Scientist: The target is a bacterial SCP2 domain-containing protein.

Target sequence: MTTRIESPADTPPEVYQYWHKRWCEILSEEHREGILEAGLPGLSFTERVPDAPDGKGYFSYAFDAEGRLDFMEGEGRAVAEYASYEFGFRLLSDPNLDGAKHMEDGSFRIVSEPEHWARLMSLMPILRETCHRTIEEAEKKFDLELPKYW

Starting minibinder: MEEDFKKIIEEAKKAKDRLYAIGKIVLLADKLFEKYGIEYELDFAGENGNKVLLFNVNLNGEVYLVSFDVSEDMDVVAYIKDPETKEVLKKFE

The predicted pose of the binder on its target:
Amino acid sequence: MTTRIESPADTPPEVYQYWHKRWCEILSEEHREGILEAGLPGLSFTERVPDAPDGKGYFSYAFDAEGRLDFMEGEGRAVAEYASYEFGFRLLSDPNLDGAKHMEDGSFRIVSEPEHWARLMSLMPILRETCHRTIEEAEKKFDLELPKYW
Amino acid sequence: MEEDFKKIIEEAKKAKDRLYAIGKIVLLADKLFEKYGIEYELDFAGENGNKVLLFNVNLNGEVYLVSFDVSEDMDVVAYIKDPETKEVLKKFE
């Protein structure tokens, strides 16, 4: 019997940590040229989400000088807030969600460095496809079903 | 410069996702403004279902408002506006 996770926020912490890390690794290894072209080296980001699976209420990541992406401790320079972890996950993963519309209702709010966020969004197809791939990898590794909006 | 704005619009219209379109517009506009030595500040705004990108552009001490409007239907239009009155001085499609 395969365990089914009903909400992204209910993802076991070790599974959440795994797919987030793999997402960073794949982007760094396979999409470095796009990262460099978007001007992302040296930039750092924080996503504030009240119900993250690890209980921290946020996660942060940074691109180093060579365009390698990894998670970081503490707050990055570019900050955004999301109504929930599920919403942030849908915004990344669901090709049919109009995220721009939800900036008007406050579910998605850019708090600082709007240009940095725009640079990241310029890679959205790559970010999304990588997310889909890492979710499938996580499902196989941990023998469970994760929520999918694609 | 007019051809550059039209090129940005053309590229943005290819996107199937408004956030992606917004990201492409900013990336291309940043390169355009750098090419001409133009300083700018970016802000986001929404109005009646449209997402508006606002570039407060400083050119040799003169300030202009450049906007790119992206509709839910992925129509993209750019404007140069007076920053105080918001009067449209020029339009690009």
């Amino acid at each position: 019997m395969t365990t089914r996770i009903e909400s992204p926020a209910d993802t076991p912490p070790e599974v959440y940590q795994y797919w987030h890390k793999r997402w960073c690794e794949i982007l760094s290894e396979e999409h470095r040229e796009g990262i460099l072209e978007a001007g992302l080296p040296g930039l750092s980001f924080t996503e504030r989400v009240p119900d993250a699976p690890d209980g921290k209420g946020y996660f942060s990541y940074a691109f180093d000088a060579e365009g390698r992406l990894d998670f970081m401790e503490g707050e990055g320079r570019a900050v955004a807030e999301y109504a929930s972890y599920e919403f942030g996950f849908r915004l990344l993963s669901d090709p049919n969600l109009d995220g721009a519309k939800h900036m008007e209702d406050g579910s998605f709010r850019i708090v600082s460095e709007p240009e940095h966020w725009a640079r990241l969004m310029s890679l959205m197809p790559i970010l999304r496809e990588t997310c889909h791939r890492t979710i499938e990898e996580a499902e196989k590794k941990f023998d469970l079903e994760l929520p999918k909006y694609w | 410069m007019e051809e550059d704005f039209k090129k940005i619009i053309e590229e943005a219209k290819k996107a199937k996702d408004r956030l992606y379109a917004i990201g492409k517009i900013v990336l291309l506009a940043d390169k355009l403004f750098e090419k001409y030595g133009i300083e700018y500040e970016l802000d986001f705004a929404g109005e009646n279902g449209n997402k508006v990108l606002l570039f407060n552009v400083n050119l040799n001490g003169e300030v202009y408002l450049v906007s790119f409007d992206v509709s839910e239907d992925m129509d993209v239009v750019a404007y140069i506006k007076d920053p105080e009155t918001k009067e449209v001085l020029k339009k690009f499609e």

All structures and binding outcomes here are computed predictions, not measurements.

In the first round, binder Tyr40, which hydrogen-bonds to target Glu115 from the first strand, becomes Phe. Does that improve, impair or maintain binding?

Colleague: It likely maintains it. Phe lacks the hydroxyl and makes no steady target contact, so the bond seems dispensable. The starting design remains the incumbent, our best so far.

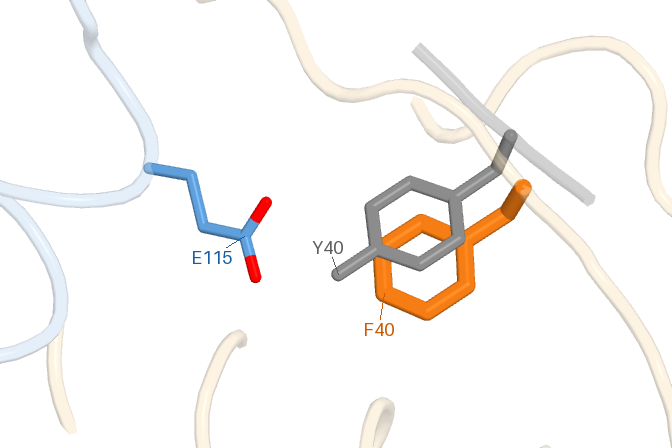
Tyr40 to Phe beside target Glu115, with the old side chain gray, the new one orange and target residues blue. In every panel, a dashed line is a polar contact in that particular model; a bond that most other predictions lack is treated as absent in the text.

Scientist: Binder Leu27, on the second helix, rests against target Ala38 and Ser122. If we change it to Phe, do we lose affinity?

Colleague: Yes, predicted affinity falls sharply, so Leu stays. The variant has no reliable binding pose. A rigid ring may not fit where leucine does.

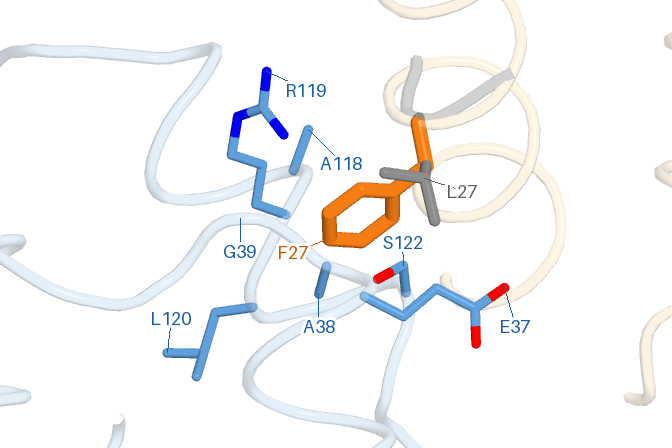
Leu27 to Phe, overlaid on the earlier pose, near target Ala38, Arg119 and Ser122.

Scientist: Binder Lys51, on the second strand, lies against target Ala100 and Met103. Would binding be better or worse after Lys51 to Ala?

Colleague: Better, by prediction, making this the incumbent. Ala only grazes Ala100, and binder Phe44 loses target Pro114, but the backbone of binder Asn48 and Gly49 now hydrogen-bonds to target Glu104. Removing the long side chain may let that loop settle closer.

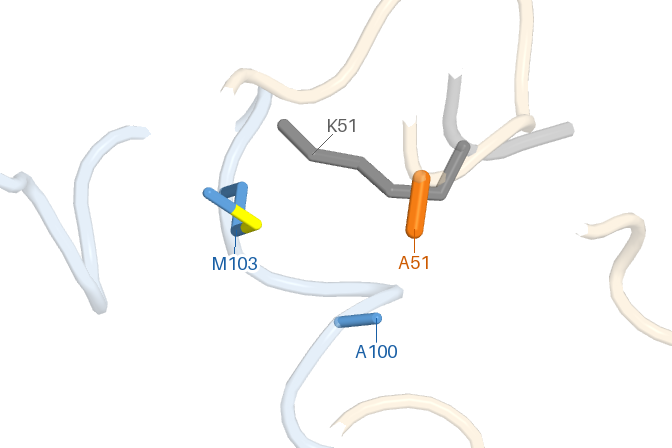
Lys51 to Ala beside target Ala100 and Met103.

Scientist: Binder Arg18, in the second helix, forms a salt bridge with target Asp98 and touches Ala100. What is the consequence of Arg18 to Lys?

Colleague: None is predicted. Lys keeps the charge and both partners, though neighboring binder Leu19 loses some packing. The incumbent stands.

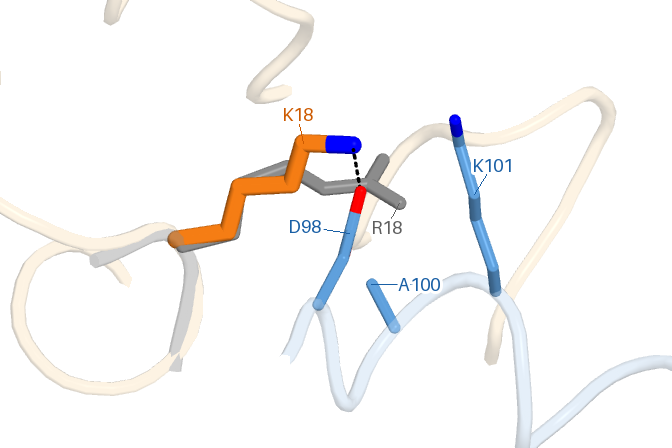
Arg18 to Lys near target Asp98, Ala100 and Lys101.

Scientist: What is your estimate for Leu27 to Gln, at the binder position facing target Ala38 and Ser122?

Colleague: It likely impairs binding, so we keep Leu. Gln only brushes target Glu37 and Ser122, and a new salt bridge from binder Lys31 to Glu37 does not compensate. Together with Phe, this suggests the spot needs both leucine's shape and its nonpolar surface.

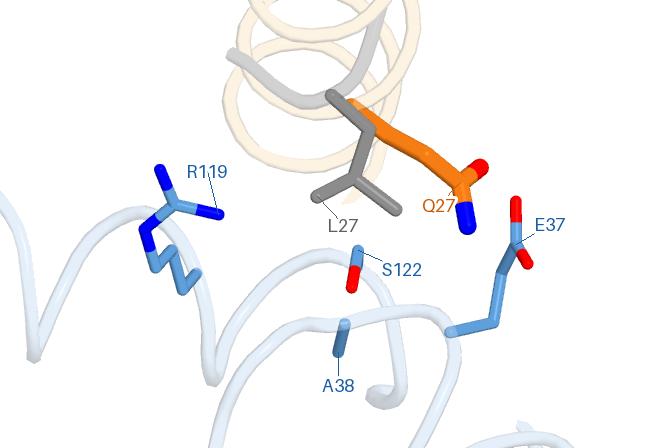
Leu27 to Gln near target Glu37, Ala38 and Ser122.

Scientist: Binder Asn50, on the second strand, hardly reaches target Glu104. Does Asn50 to Tyr cost affinity?

Colleague: No, predicted affinity is kept, and the incumbent stays. Tyr is just as peripheral, so its ring apparently adds little.

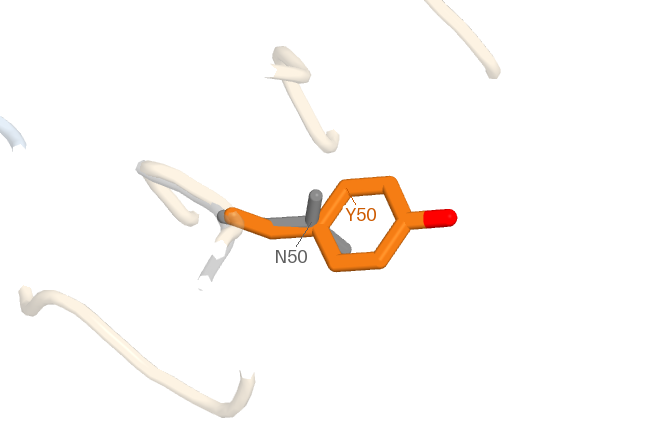
Asn50 to Tyr, with no target residue near enough to draw.

Scientist: This round combines Tyr40 to Phe, Leu42 to Val and Ala45 to Lys on the binder's first strand. Tyr40 hydrogen-bonds to target Glu115, Leu42 leans on it, and Ala45 skims target Met103. Better or worse?

Colleague: Better in the prediction, and all three enter the incumbent. Val42 still meets Glu115, while Phe40 and Lys45 make only glancing contact. Binder Ile22 gains target Ala118, binder Val26 gains target Arg119, and binder Lys31 pairs with target Glu37. Binder Tyr20 loses target Met124, but binder Asp30 no longer sits near the like-charged Glu115. The helix may seat better, though no single substitution can take the credit.

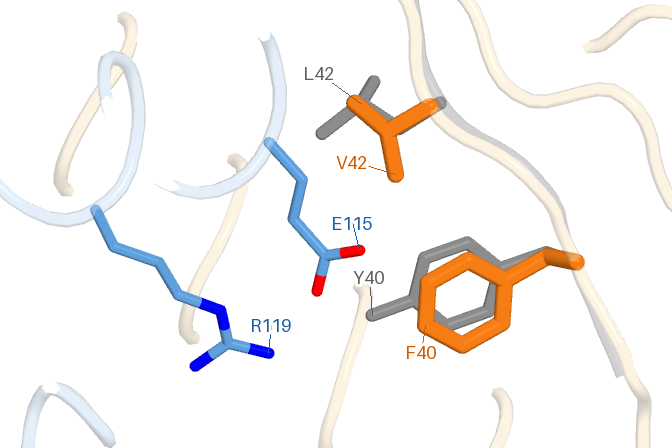
Leu42 to Val and Tyr40 to Phe near target Glu115 and Arg119.

Scientist: Binder Glu72 sits in a loop close to target Asp98, another negative charge. A verdict on the effect of Glu72 to Tyr?

Colleague: Negligible, as modelled. Tyr removes the like-charge pairing but scarcely meets Asp98, so the repulsion was probably mild. We keep Glu.

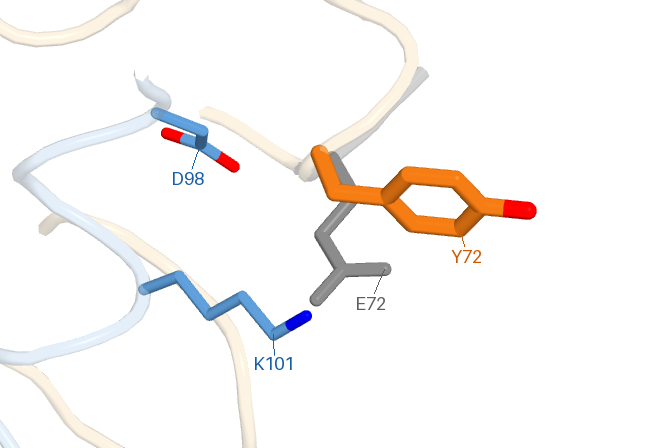
Glu72 to Tyr near target Asp98 and Lys101.

Scientist: Now take binder Leu27 to Tyr, Phe44 to Tyr and Glu47 to Arg. Leu27 contacts target Ala38 and Ser122. On the first strand, Phe44 nestles among target Met103, Ile110, Pro114, Trp117, Ala118 and Met121, while Glu47 grazes target Glu104. Your estimate?

Colleague: They likely impair binding severely, and none is kept. Tyr27 holds only Ala38, Tyr44 loses Pro114, Trp117 and Ala118, and Arg47 remains marginal. The Lys31 salt bridge also goes. A ring at 27 or a hydroxyl in the greasy pocket at 44 could be responsible.

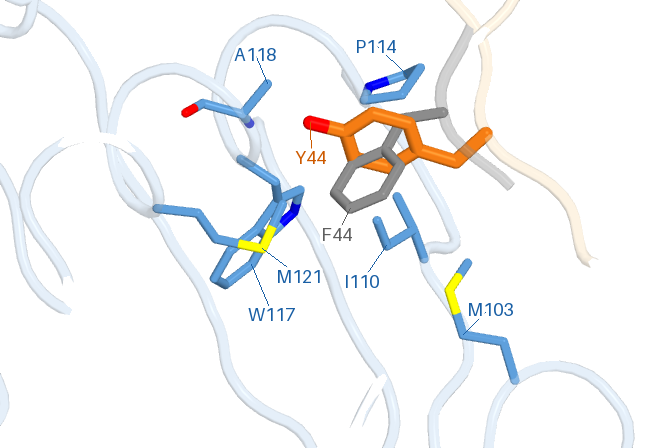
Phe44 to Tyr among target Met103, Ile110, Pro114, Trp117, Ala118 and Met121.

Scientist: Binder Tyr20, on the second helix, covers target Ser122 and Pro125. Do we lose affinity with Tyr20 to Ile?

Colleague: No, it is predicted to hold. Ile touches target Met124 and Pro125, while binder Leu19 loses target Leu91. The ring seems unnecessary, but the incumbent is unchanged.

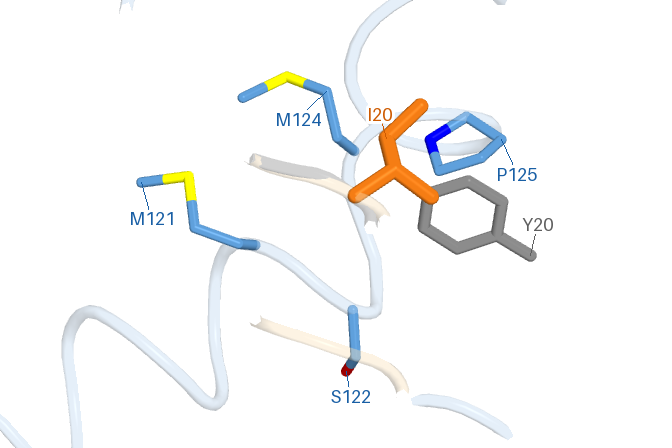
Tyr20 to Ile near target Ser122, Met124 and Pro125.

Scientist: And would binding be better or worse if that same Tyr20 became Glu?

Colleague: Neither, it should be similar, so Tyr stays. Glu retains only target Pro125. Tolerance of a charge suggests a partly exposed position.

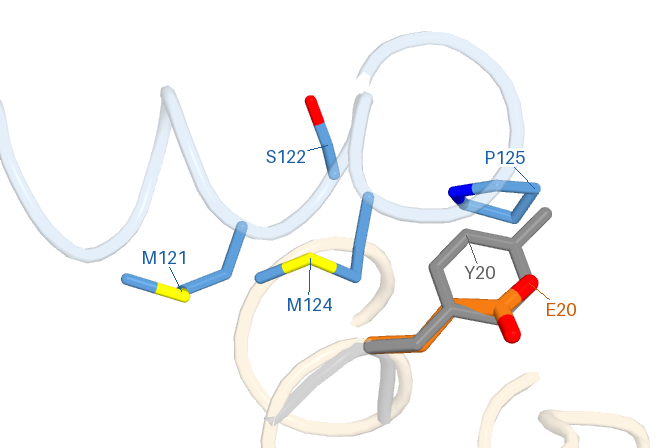
Tyr20 to Glu near target Ser122 and Pro125.

Scientist: Next are binder Tyr20 to Asn, Lys31 to Leu and Phe44 to Tyr. Tyr20 lies on target Ser122 and Pro125, Lys31 pairs with target Glu37 from the second helix, and Phe44 fills its pocket. The consequence?

Colleague: Decline, the predictions say, so the incumbent holds. Asn20 keeps Pro125 and hydrogen-bonds to the backbone of target Met121 and Ser122. However, Leu31 gives up the salt bridge, and Tyr44 again loses Pro114, Trp117 and Ala118. Either loss might explain it.

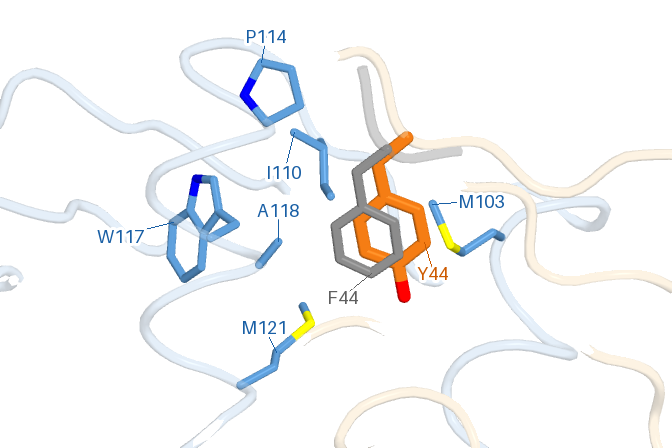
Phe44 to Tyr near target Met103, Ile110, Trp117 and Met121.

Scientist: Estimate the effect of binder Gly23 to Met, Leu27 to Met and Phe44 to Tyr. Gly23, on the second helix, lightly touches target Ala118, Met121 and Ser122, and the other two start with their usual partners.

Colleague: Binding is likely much impaired, and we discard them. No dependable pose emerges. Met may not fit where glycine lets the helix approach closely, but the other substitutions are suspects too.

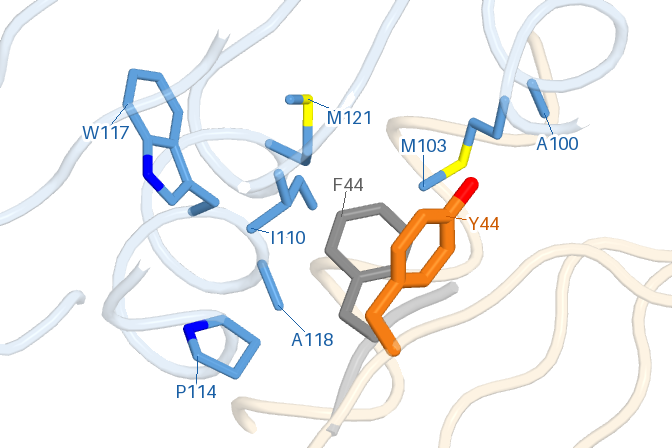
Phe44 to Tyr, overlaid on the earlier pose, near target Met103, Ile110 and Met121.

Scientist: Consider binder Tyr20 to Glu, Phe40 back to Tyr and Val70 to Ile. Tyr20 meets target Ser122 and Pro125, Phe40 skims target Glu115, and Val70, on the third strand, has no stable partner. Do we lose affinity?

Colleague: No, computed affinity is about level, and the incumbent remains. Glu20 keeps Pro125, Tyr40 regains its hydrogen bond, and Ile70 still makes no steady contact. The Lys31 salt bridge disappears, so it seems not to be essential.

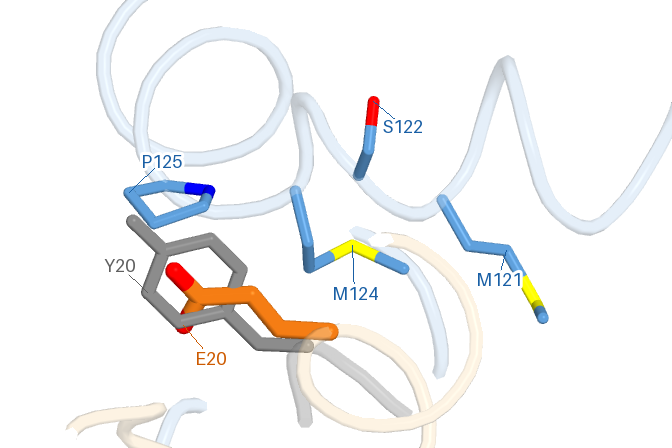
Tyr20 to Glu beside target Met121, Ser122, Met124 and Pro125.

Scientist: Binder Gly46, on the first strand, just reaches target Met103 and Glu104. Better or worse after Gly46 to His?

Colleague: Neither is expected, so Gly stays. His packs against both, but binder Phe44 loses target Pro114 and Trp117, perhaps cancelling the gain.

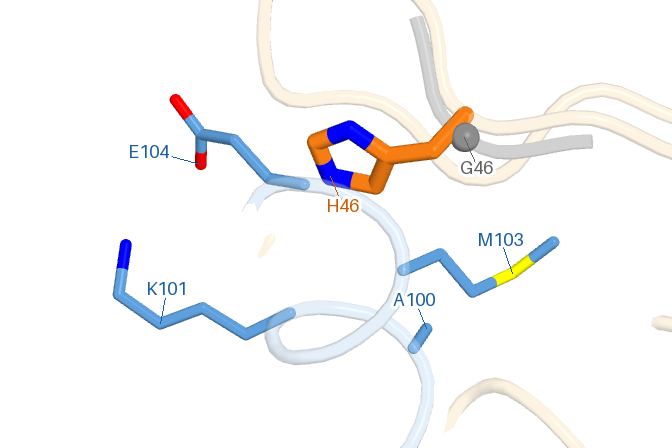
Gly46 to His near target Met103 and Glu104.

Scientist: Binder Leu53, on the second strand, has only slight contact with target Ala118. A verdict on Leu53 to Arg?

Colleague: Decline, and a large one as predicted, so Leu stays. Arg finds no steady partner, binder Ile22 loses Ala118, and binder Phe44 loses target Trp117. Leu53 may support these nonpolar residues from behind, a role poorly suited to a long, charged side chain.

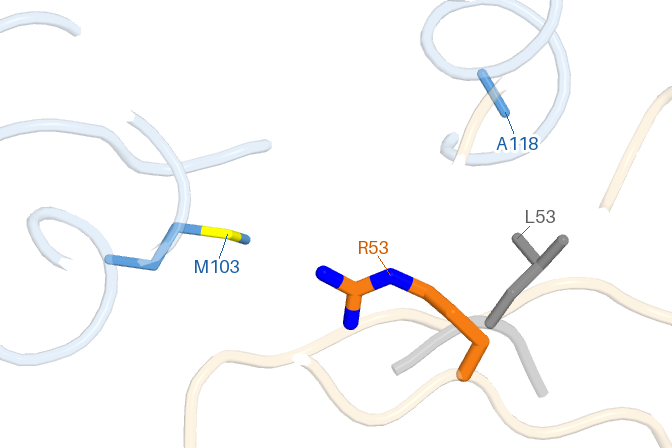
Leu53 to Arg near target Met103 and Ala118.

Scientist: On the binder's second helix, take Arg18 to Glu, Leu19 to Phe and Asp30 to Arg. Arg18 pairs with target Asp98 and Asp30 with target Arg119, while Leu19 sits among target Leu91, Gly99, Ala100, Phe108 and Met121. Improved, impaired or maintained?

Colleague: Likely maintained, leaving the incumbent in place. Glu18 faces a like charge in Asp98 but hydrogen-bonds to the backbone of Gly99 and Ala100. Phe19 trades Leu91 and Ala100 for target Met103. Arg30 pairs with target Glu115, despite lying against Arg119. The new contacts may offset the lost ones.

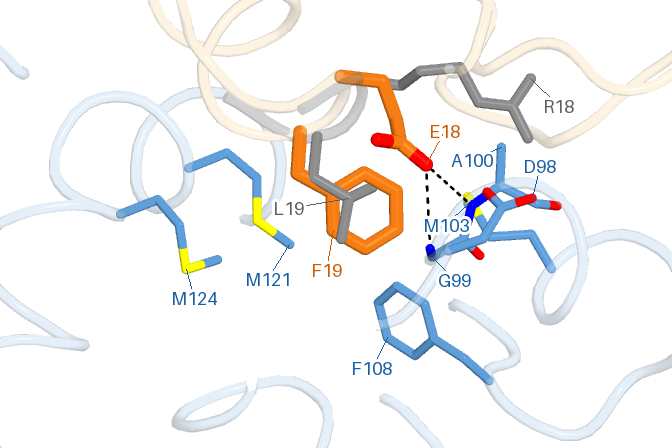
Leu19 to Phe and Arg18 to Glu near target Asp98, Gly99, Met103 and Phe108.

Scientist: Which design is best overall?

Colleague: The one carrying Tyr40 to Phe, Leu42 to Val, Ala45 to Lys and Lys51 to Ala. It is predicted to bind far better than the start, with a confidently modelled interface.

Final sequence: MEEDFKKIIEEAKKAKDRLYAIGKIVLLADKLFEKYGIEFEVDFKGENGNAVLLFNVNLNGEVYLVSFDVSEDMDVVAYIKDPETKEVLKKFE

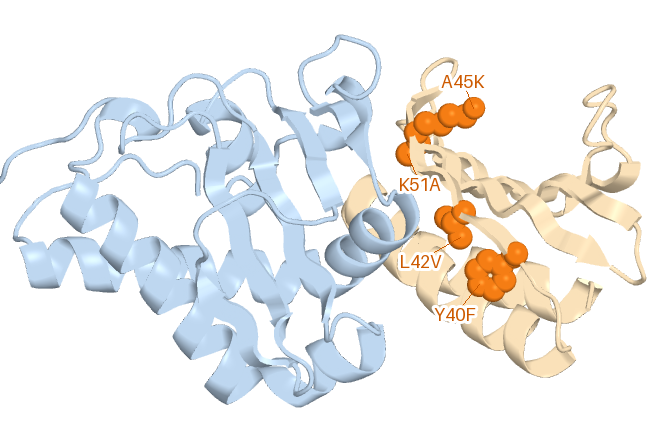
The final complex, with the target pale blue, the binder pale orange and side chains that differ from the start as orange spheres.

Scientist: So what does this target want from a binder?

Colleague: The predictions favor a nonpolar center: binder Phe44 in the pocket lined by target Met103, Ile110, Trp117 and Met121, Leu19 by target Phe108, Ile22 and Val26 on target Ala118, and Leu27 against target Ala38 and Ser122. They also favor Leu at binder position 53 and a small residue at 51, which accompanies backbone hydrogen bonds to target Glu104.

Around that center, binder Asp17, Arg18, Asp30 and Lys31 pair with target Arg128, Asp98, Arg119 and Glu37, although the last three bridges appear negotiable. Binder positions 20, 40, 46, 50 and 72 tolerate the changes tried.

The predictions argue against Phe or Gln at binder position 27 and Arg at 53. Tyr at 44 and Met at 23 also look risky, though neither was tried alone.